# Side-chain swaps in a minibinder against a dioxygenase ferredoxin subunit

The target is the 3-phenylpropionate/trans-cinnamate dioxygenase ferredoxin subunit from Chloroflexota.

Target sequence: MTEFIKAADLSDIREGKLYPVDIDGEPVCLTKIDGTIYAFSDNCTHISGPLNRGELDGCVITCPLHGARFDITNGKVLRGPARYDLITFPVKIEENSVLVGLPDDE

Starting binder, the first lead: DRIIEEMERELERIYRKYGREARKSYIRGRKDLNKARRLPRSERNYFFILYQMTIRRFRRRIRRKAQQ

The two are predicted to dock like this:
């Protein structure tokens, strides 16, 4: 069962900006692209480079350490040195609350 | 190498303390750490991320139960 936890106020999230949040110990990065909120792990799958300090171009995030690239809409790794897809999280919007679904035991 | 040993010790402590309640988390965490051990250092981090997510999920479940 996926548990949804409030991560931020919707009104604080600006188009194209990266927002690192700690959701009950999970390092998550939030952003808004064309009005849609995306949530992904702030840990680059290469060596945990902090993606919130990276560069976002459209839906492509580039890690600041070695330039690994990911599609934030589905997590697909687009360019090494990372070899594994980025972990992404489902998002729900309830009024001014951004809720992020964390993985469950199932 | 030191990181894997620390995670293995954490997982053993959790299983020892919670027994059956931790069984799924133990199996999943063990699988990821075993995979990491078999990979070059530069490829291990993904499995550390998976391991940590498993442990955090377990701790959330236990915390929720303690509140009931």
């Amino acid at each position: 069962m996926t548990e949804f936890i409030k991560a931020a106020d919707l009104s604080d999230i600006r188009e194209g900006k990266l927002y690192p949040v700690d959701i009950d110990g999970e390092p998550v990065c939030l952003t808004k692209i064309d009005g849609t909120i995306y949530a992904f792990s702030d840990n680059c799958t290469h060596i945990s480079g902090p993606l919130n300090r990276g560069e976002l171009d459209g839906c492509v995030i580039t890690c600041p350490l070695h330039g690994a690239r990911f599609d934030i809409t589905n997590g697909k790794v687009l360019r090494g040195p990372a070899r594994y897809d980025l972990i992404t999280f489902p998002v729900k919007i309830e009024e001014n609350s951004v809720l992020v679904g964390l993985p469950d035991d199932e | 190498d030191r990181i894997i040993e620390e995670m293995e010790r954490e997982l053993e402590r959790i299983y020892r303390k919670y027994g059956r309640e931790a069984r799924k988390s133990y199996i999943r965490g063990r699988k990821d750490l075993n995979k990491a051990r078999r990979l070059p250092r530069s490829e291990r981090n993904y499995f550390f991320i998976l391991y940590q997510m498993t442990i955090r999920r377990f701790r959330r479940r236990i915390r929720r139960k303690a509140q009931q």

All structures and binding effects described here are computed predictions, not measurements.

## Step 1: Arg28→Leu and Ile49→Met

Predicted binding after Arg28→Leu and Ile49→Met is about the same. In binder helix 2, leucine gives up arginine's hydrogen bond to the backbone of target Asp105, while in helix 3 methionine rests against target Asn43 as isoleucine did. A new hydrogen bond from binder Lys24 to the backbone of target Glu106 may offset the loss. Neither swap is kept.

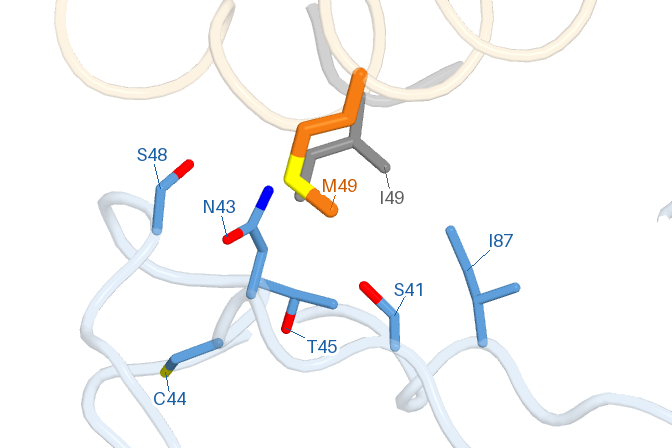
Ile49→Met near target Asn43, Thr45 and Ile87, with the old side chain gray, the new one orange and target residues blue. In every panel, a dashed line is a polar contact in that particular model; only those that persist from model to model count as bonds in the text.

## Step 2: Arg20→Glu

Next to the current lead, the Arg20→Glu variant is predicted to bind about equally well. This helix 2 position makes no lasting target contact with either side chain, which probably explains why it tolerates a charge reversal. The lead is unchanged.

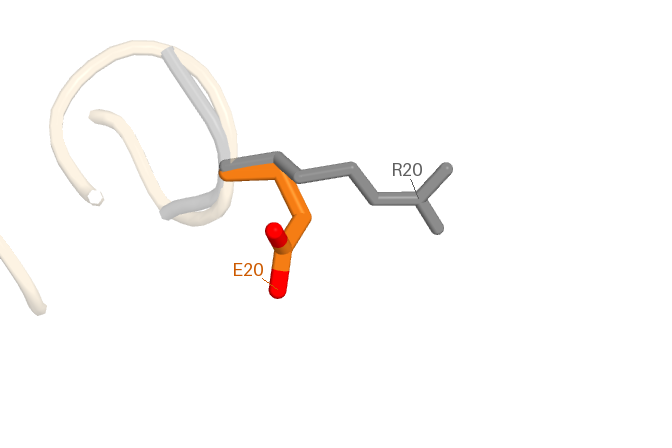
Arg20→Glu, with no target residue near enough to show.

## Step 3: Arg56→Asp and Arg63→Trp

If Arg56→Asp and Arg63→Trp are introduced, binding is expected to suffer. In the lead, these helix 3 arginines form salt bridges with target Glu26 and Asp24, respectively. The variant cannot be placed reliably on the target and is dropped. Removing two positive charges and adding a negative one beside an acidic patch is a plausible cause.

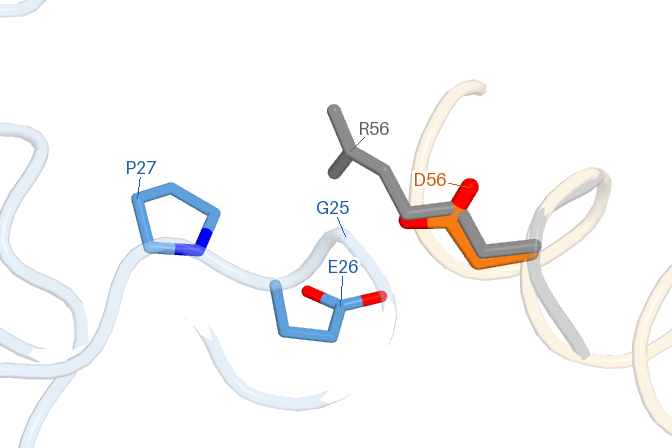
Arg56→Asp, overlaid on the lead's pose, beside target Gly25, Glu26 and Pro27.

## Step 4: Asn45→Ser

The Asn45→Ser variant roughly keeps its predicted affinity. Early in helix 3, asparagine lies against target His46 and Ile47 and hydrogen-bonds to target Ser48. Serine retains only the hydrogen bond, and binder Lys and Arg residues keep their roles, with Arg61 adding a salt bridge to target Glu106. A small polar group seems sufficient here, but the swap is not adopted.

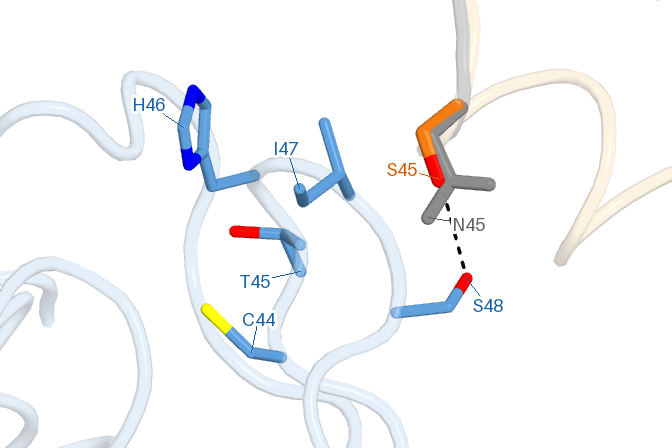
Asn45→Ser beside target His46, Ile47 and Ser48.

## Step 5: Asn45→Glu and Arg57→Asp

With Asn45→Glu and Arg57→Asp, modeled affinity is lower than the current lead's. Binder Asn45 had bonded to target Ser48, and Arg57 in helix 3 had paired with target Asp105. No dependable binding geometry emerges for the variant, which is set aside. Aspartate may be repelled by the target's acidic tail, though the two swaps' effects cannot be separated.

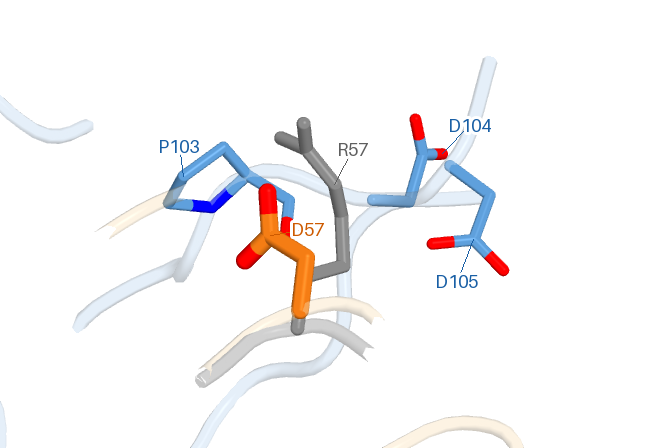
Arg57→Asp, overlaid on the lead's pose, near target Pro103, Asp104 and Asp105.

## Step 6: Arg28→Glu and Arg56→Asn

Introduced together, Arg28→Glu and Arg56→Asn are about neutral for predicted binding. Binder Glu28 puts a like charge near target Asp105, where arginine had made a backbone hydrogen bond. Binder Asn56 loses contact with target Gly25 and replaces the salt bridge to target Glu26 with a hydrogen bond and packing. The effects may be small or may cancel, and the lead stays.

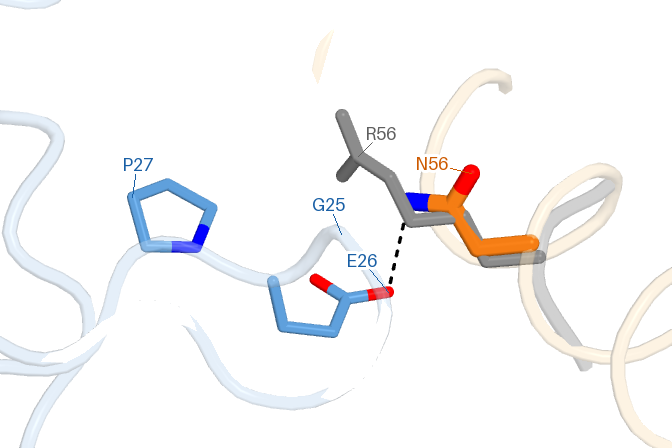
Arg56→Asn next to target Gly25, Glu26 and Pro27.

## Step 7: Arg28→Gln and Arg57→Val

Computed binding after Arg28→Gln and Arg57→Val is essentially unchanged. Glutamine makes no persistent target contact. Valine forfeits the salt bridge to target Asp105 but lies along target Pro103, Asp104 and Asp105, suggesting that this charge pair is dispensable. Neither swap is carried forward.

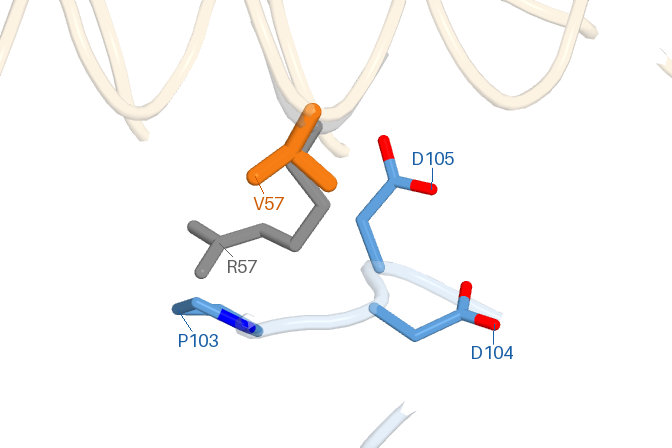
Arg57→Val alongside target Pro103, Asp104 and Asp105.

## Step 8: Arg57→Ala

Compared with the current lead, the Arg57→Ala variant is predicted to bind better. Alanine touches target Asp104 and Asp105, giving up arginine's salt bridge and its contact with target Pro103. Target Asp105 also gains a hydrogen bond from binder Ser25 and packing from binder Phe58. The small side chain may let the target's tail settle against both helices. This variant becomes the lead.

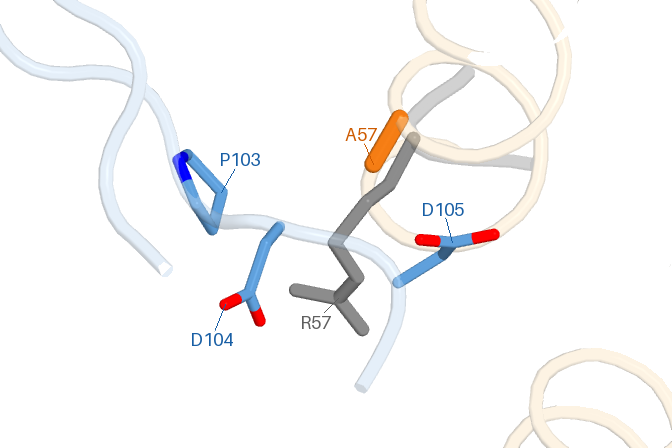
Arg57→Ala alongside target Pro103, Asp104 and Asp105.

## Step 9: Tyr46→Thr

If Tyr46→Thr is introduced, the prediction is weaker binding. The helix 3 tyrosine spans target Thr45, Tyr84 and Ile87, whereas threonine reaches only Tyr84. Binder Ile49 picks up contact with target Ile87, but apparently cannot make up for the broad aromatic ring. Tyrosine stays.

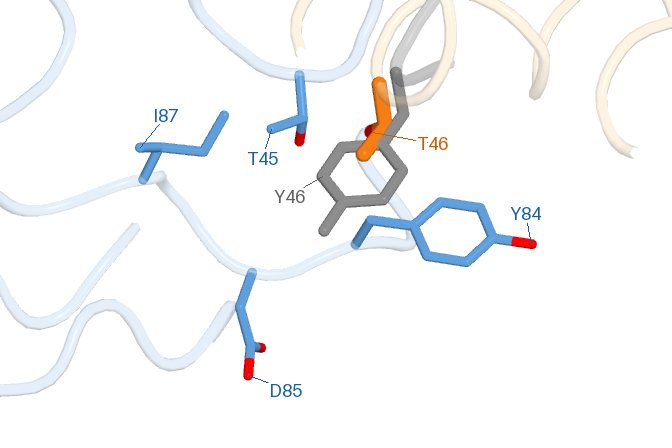
Tyr46→Thr among target Thr45, Tyr84 and Ile87.

## Step 10: Arg56→Asn and Arg61→Lys

The variant with Arg56→Asn and Arg61→Lys gains predicted affinity. Asparagine again trades the salt bridge with target Glu26 for a hydrogen bond, and lysine, further along helix 3, preserves the charge pair with target Asp105. Elsewhere, binder Lys24 bonds to the backbone of target Glu106, binder Met53 meets target Glu26, and binder Arg64 pairs with target Asp104, while binder Ala57 and Phe58 lose their packing against target Asp105.

Shorter side chains may allow a closer fit, although neither swap can be credited alone. Both enter the lead.

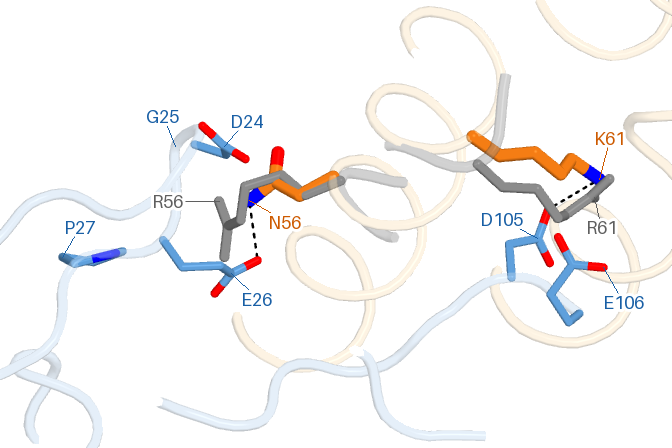
Arg56→Asn and Arg61→Lys with target Gly25, Glu26, Asp105 and Glu106.

## Step 11: Met53→Lys and Arg63→Ser

With Met53→Lys and Arg63→Ser, computed affinity is far below the current lead's. Methionine, midway along helix 3, had nestled against target Glu26 and the hydrophobic Ile87, Phe89 and Pro103, and arginine had paired with target Asp24. The variant finds no reliable placement and is discarded. Burying a charge in that nonpolar patch is probably costly, and the lost salt bridge may contribute.

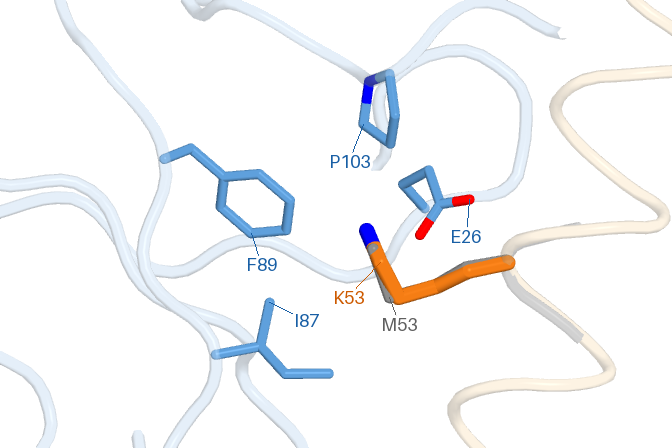
Met53→Lys near target Glu26, Ile87, Phe89 and Pro103.

## Step 12: Glu43→Ile and Phe58→Val

Introduced into this binder, Glu43→Ile and Phe58→Val are a major setback for predicted binding. Glu43, in the binder loop before helix 3, had formed a salt bridge with target Arg83, while binder Phe58 only grazed target Asp105. The variant's bound position is uncertain. Losing the charge pair is one explanation, but valine's low helix propensity could also matter. Both swaps are rejected.

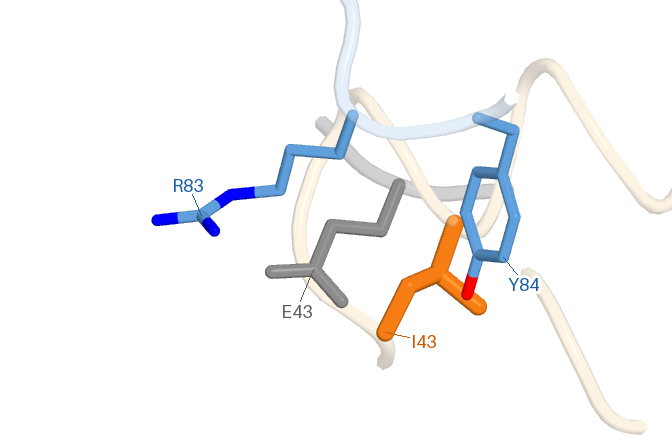
Glu43→Ile, overlaid on the lead's pose, beside target Arg83 and Tyr84.

## Step 13: Tyr46→Gly

Modeled binding after Tyr46→Gly is much weaker. Glycine has no side chain to cover target Thr45, Tyr84 and Ile87, and no convincing arrangement of the complex results. Besides removing that packing, it may loosen helix 3. The lead retains tyrosine.

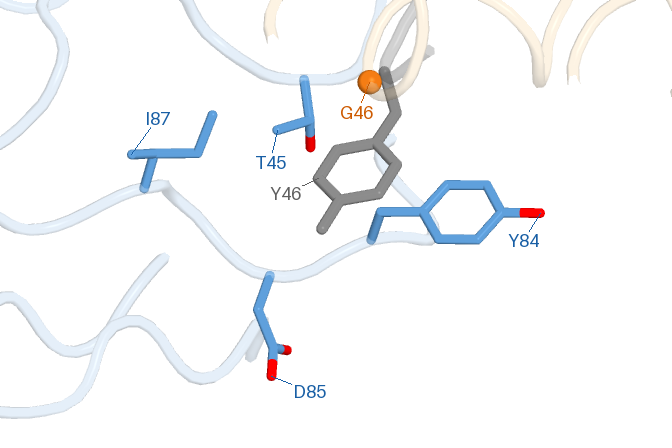
Tyr46→Gly among target Thr45, Tyr84 and Ile87.

## Step 14: Ser25→Ala and Gln52→Arg

Next to the current lead, the variant with Ser25→Ala and Gln52→Arg is expected to bind better. Alanine in helix 2 loses serine's hydrogen bond to target Asp105, and arginine in helix 3 only brushes target Glu26, as glutamine did. These contacts do not explain the gain.

Elsewhere, binder Arg28 bonds to the backbone of target Glu106 and binder Phe58 returns to target Asp105, while binder Arg64 loses its salt bridge to target Asp104. Added positive charge near an acidic surface may help. Both swaps join the lead.

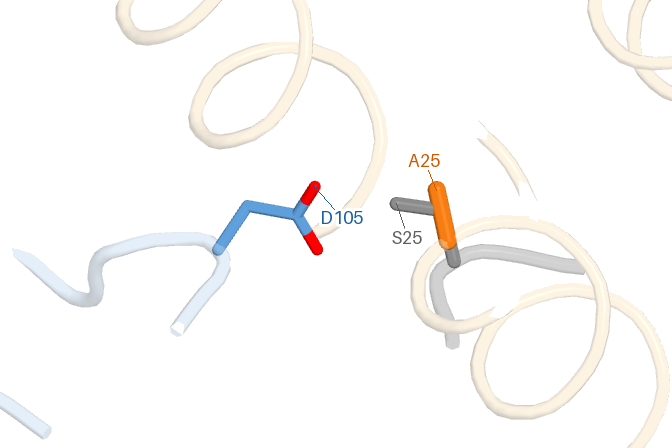
Ser25→Ala beside target Asp105.

## Step 15: Tyr46→Ala and Arg52→Leu

If Tyr46→Ala and Arg52→Leu are introduced, predicted binding falls sharply. Alanine still touches target Thr45 and Tyr84 but misses target Ile87, which binder Ile49 and Leu50 now contact. Leucine at position 52, like arginine, hardly meets target Glu26. Earlier single swaps point to the missing ring, though the lost charge may add to the cost. The lead is unchanged.

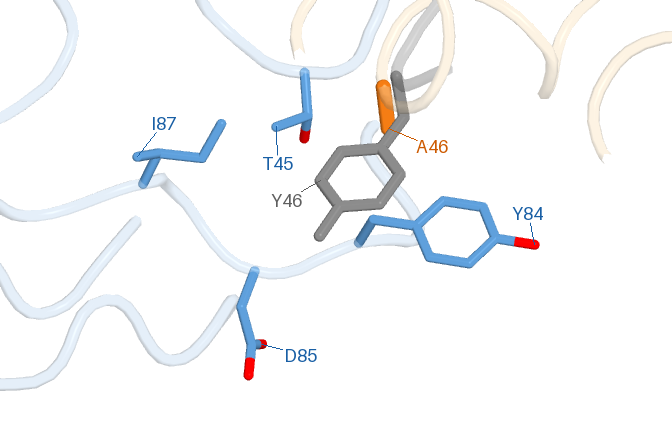
Tyr46→Ala among target Thr45, Tyr84 and Ile87.

## Step 16: Arg60→Phe and Lys61→His

The variant with Arg60→Phe and Lys61→His loses much of its predicted affinity. Arg60 in helix 3 had paired with target Glu3, lain against target Asp24 and Leu102, and bonded to the backbone of target Pro103. Phenylalanine offers only packing, against target Ile5, Asp24 and Asp104. Histidine replaces lysine's salt bridge to target Asp105 with a backbone hydrogen bond. The lost charge pairing probably outweighs the new contacts, and neither swap is kept.

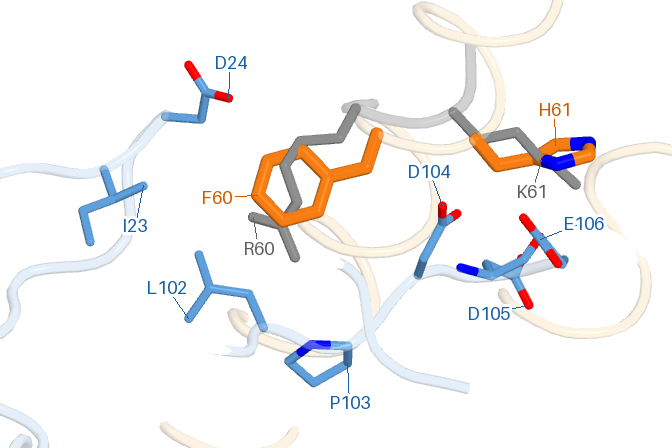
Arg60→Phe and Lys61→His with target Asp24, Leu102, Pro103, Asp104 and Asp105.

## Step 17: Arg28→Glu and Ala57→Arg

With Arg28→Glu and Ala57→Arg, expected affinity is much lower than the current lead's. Glutamate loses the salt bridge to target Asp105 and the hydrogen bond to the backbone of target Glu106. The restored arginine lies along target Pro103 to Asp105 without a salt bridge, and binder Lys24 and Phe58 each lose a contact with the tail. Crowding and charge mismatch may together disturb this region. The variant is dropped.

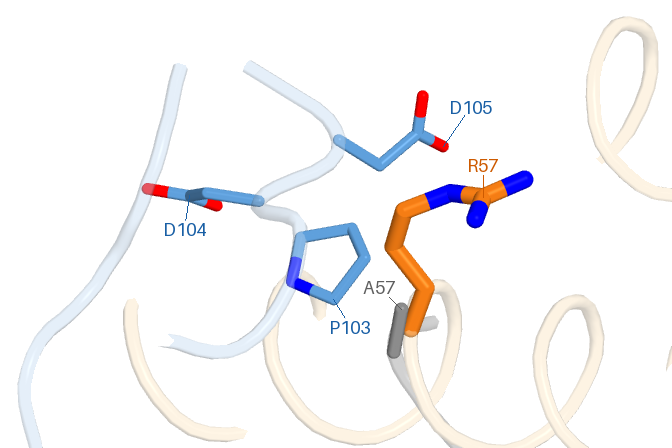
Ala57→Arg alongside target Pro103, Asp104 and Asp105.

## Step 18: Tyr46→Arg and Arg52→Lys

Introduced together, Tyr46→Arg and Arg52→Lys are a large setback for computed binding. Arginine reaches the same target residues as tyrosine and adds a hydrogen bond to the backbone of target Asp85, while lysine remains marginal to target Glu26. Binder Arg28, however, loses its hold on target Asp105 and Glu106. A flexible, charged chain seems a poor substitute for the ring, even with similar neighbors. The lead stays.

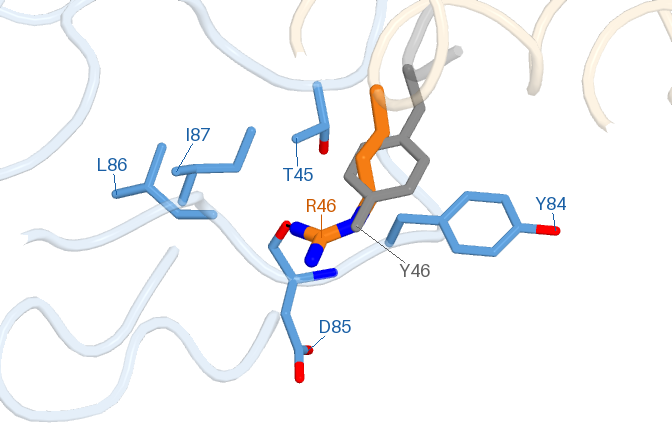
Tyr46→Arg among target Thr45, Tyr84, Asp85 and Ile87.

## Step 19: Asn45→Gln and Ile49→Thr

Predicted binding after Asn45→Gln and Ile49→Thr is far weaker. The longer glutamine moves from target His46 and Ile47 to target Asn43 and Thr45, and touches target Ser48 without the hydrogen bond. Threonine shifts from target Asn43 to target Ile87. Binder Lys24 and Arg28 also lose contacts with the tail, suggesting a wider shift that new bonds to target Asp24 do not repay. Neither swap is retained.

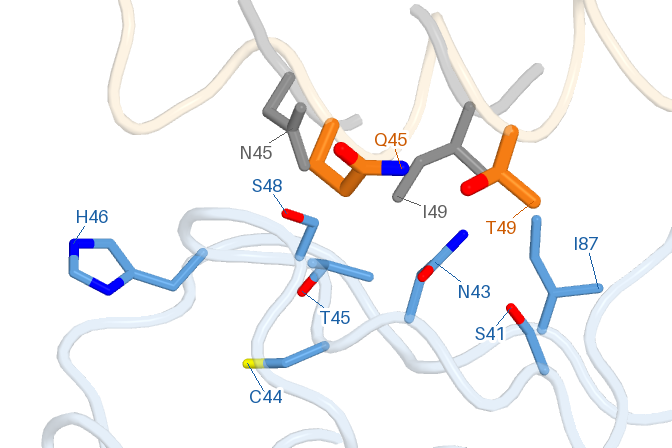
Asn45→Gln and Ile49→Thr near target Asn43, Thr45, Ser48 and Ile87.

## The final design and what the target favors

The best design is the lead from step 14, which carries Ser25→Ala, Gln52→Arg, Arg56→Asn, Arg57→Ala and Arg61→Lys. It is predicted to bind far better than the starting binder, and its interface is modeled with confidence.

Final sequence: DRIIEEMERELERIYRKYGREARKAYIRGRKDLNKARRLPRSERNYFFILYRMTINAFRRKIRRKAQQ

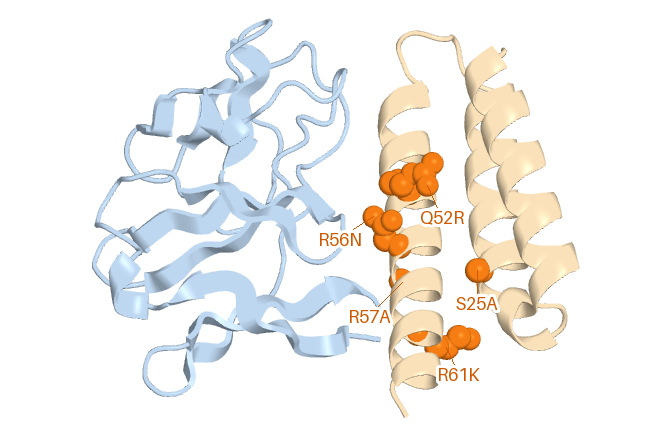
The final complex, with the target pale blue, the binder pale orange and side chains that differ from the start as orange spheres.

The predictions favor an interface carried by binder helix 3, with an aromatic ring at position 46 covering target Thr45, Tyr84 and Ile87. Every variant that replaces this tyrosine fares worse. Paired swaps, which are less conclusive, support a hydrophobic Met53 against target Ile87, Phe89 and Pro103, a nonpolar residue at binder position 49, and an acidic one at position 43 facing target Arg83. Binder position 45 suits a short hydrogen-bonding side chain, asparagine or serine, directed at target Ser48.

Around this core, the models favor positive charge opposite the target's acidic residues: binder Arg60 and Arg64 at target Glu3, binder Arg63 at target Asp24, and binder Arg28 and Lys61 at target Asp105. Not every salt bridge is worth keeping, however. Binder position 57 does best with a small alanine beside the target's tail, and a neutral asparagine serves at position 56. The changes to avoid, by these predictions, are removing the ring at 46, putting charge at 53, returning bulk to 57, and stripping several positive charges from the face that meets the target's acidic loop and tail.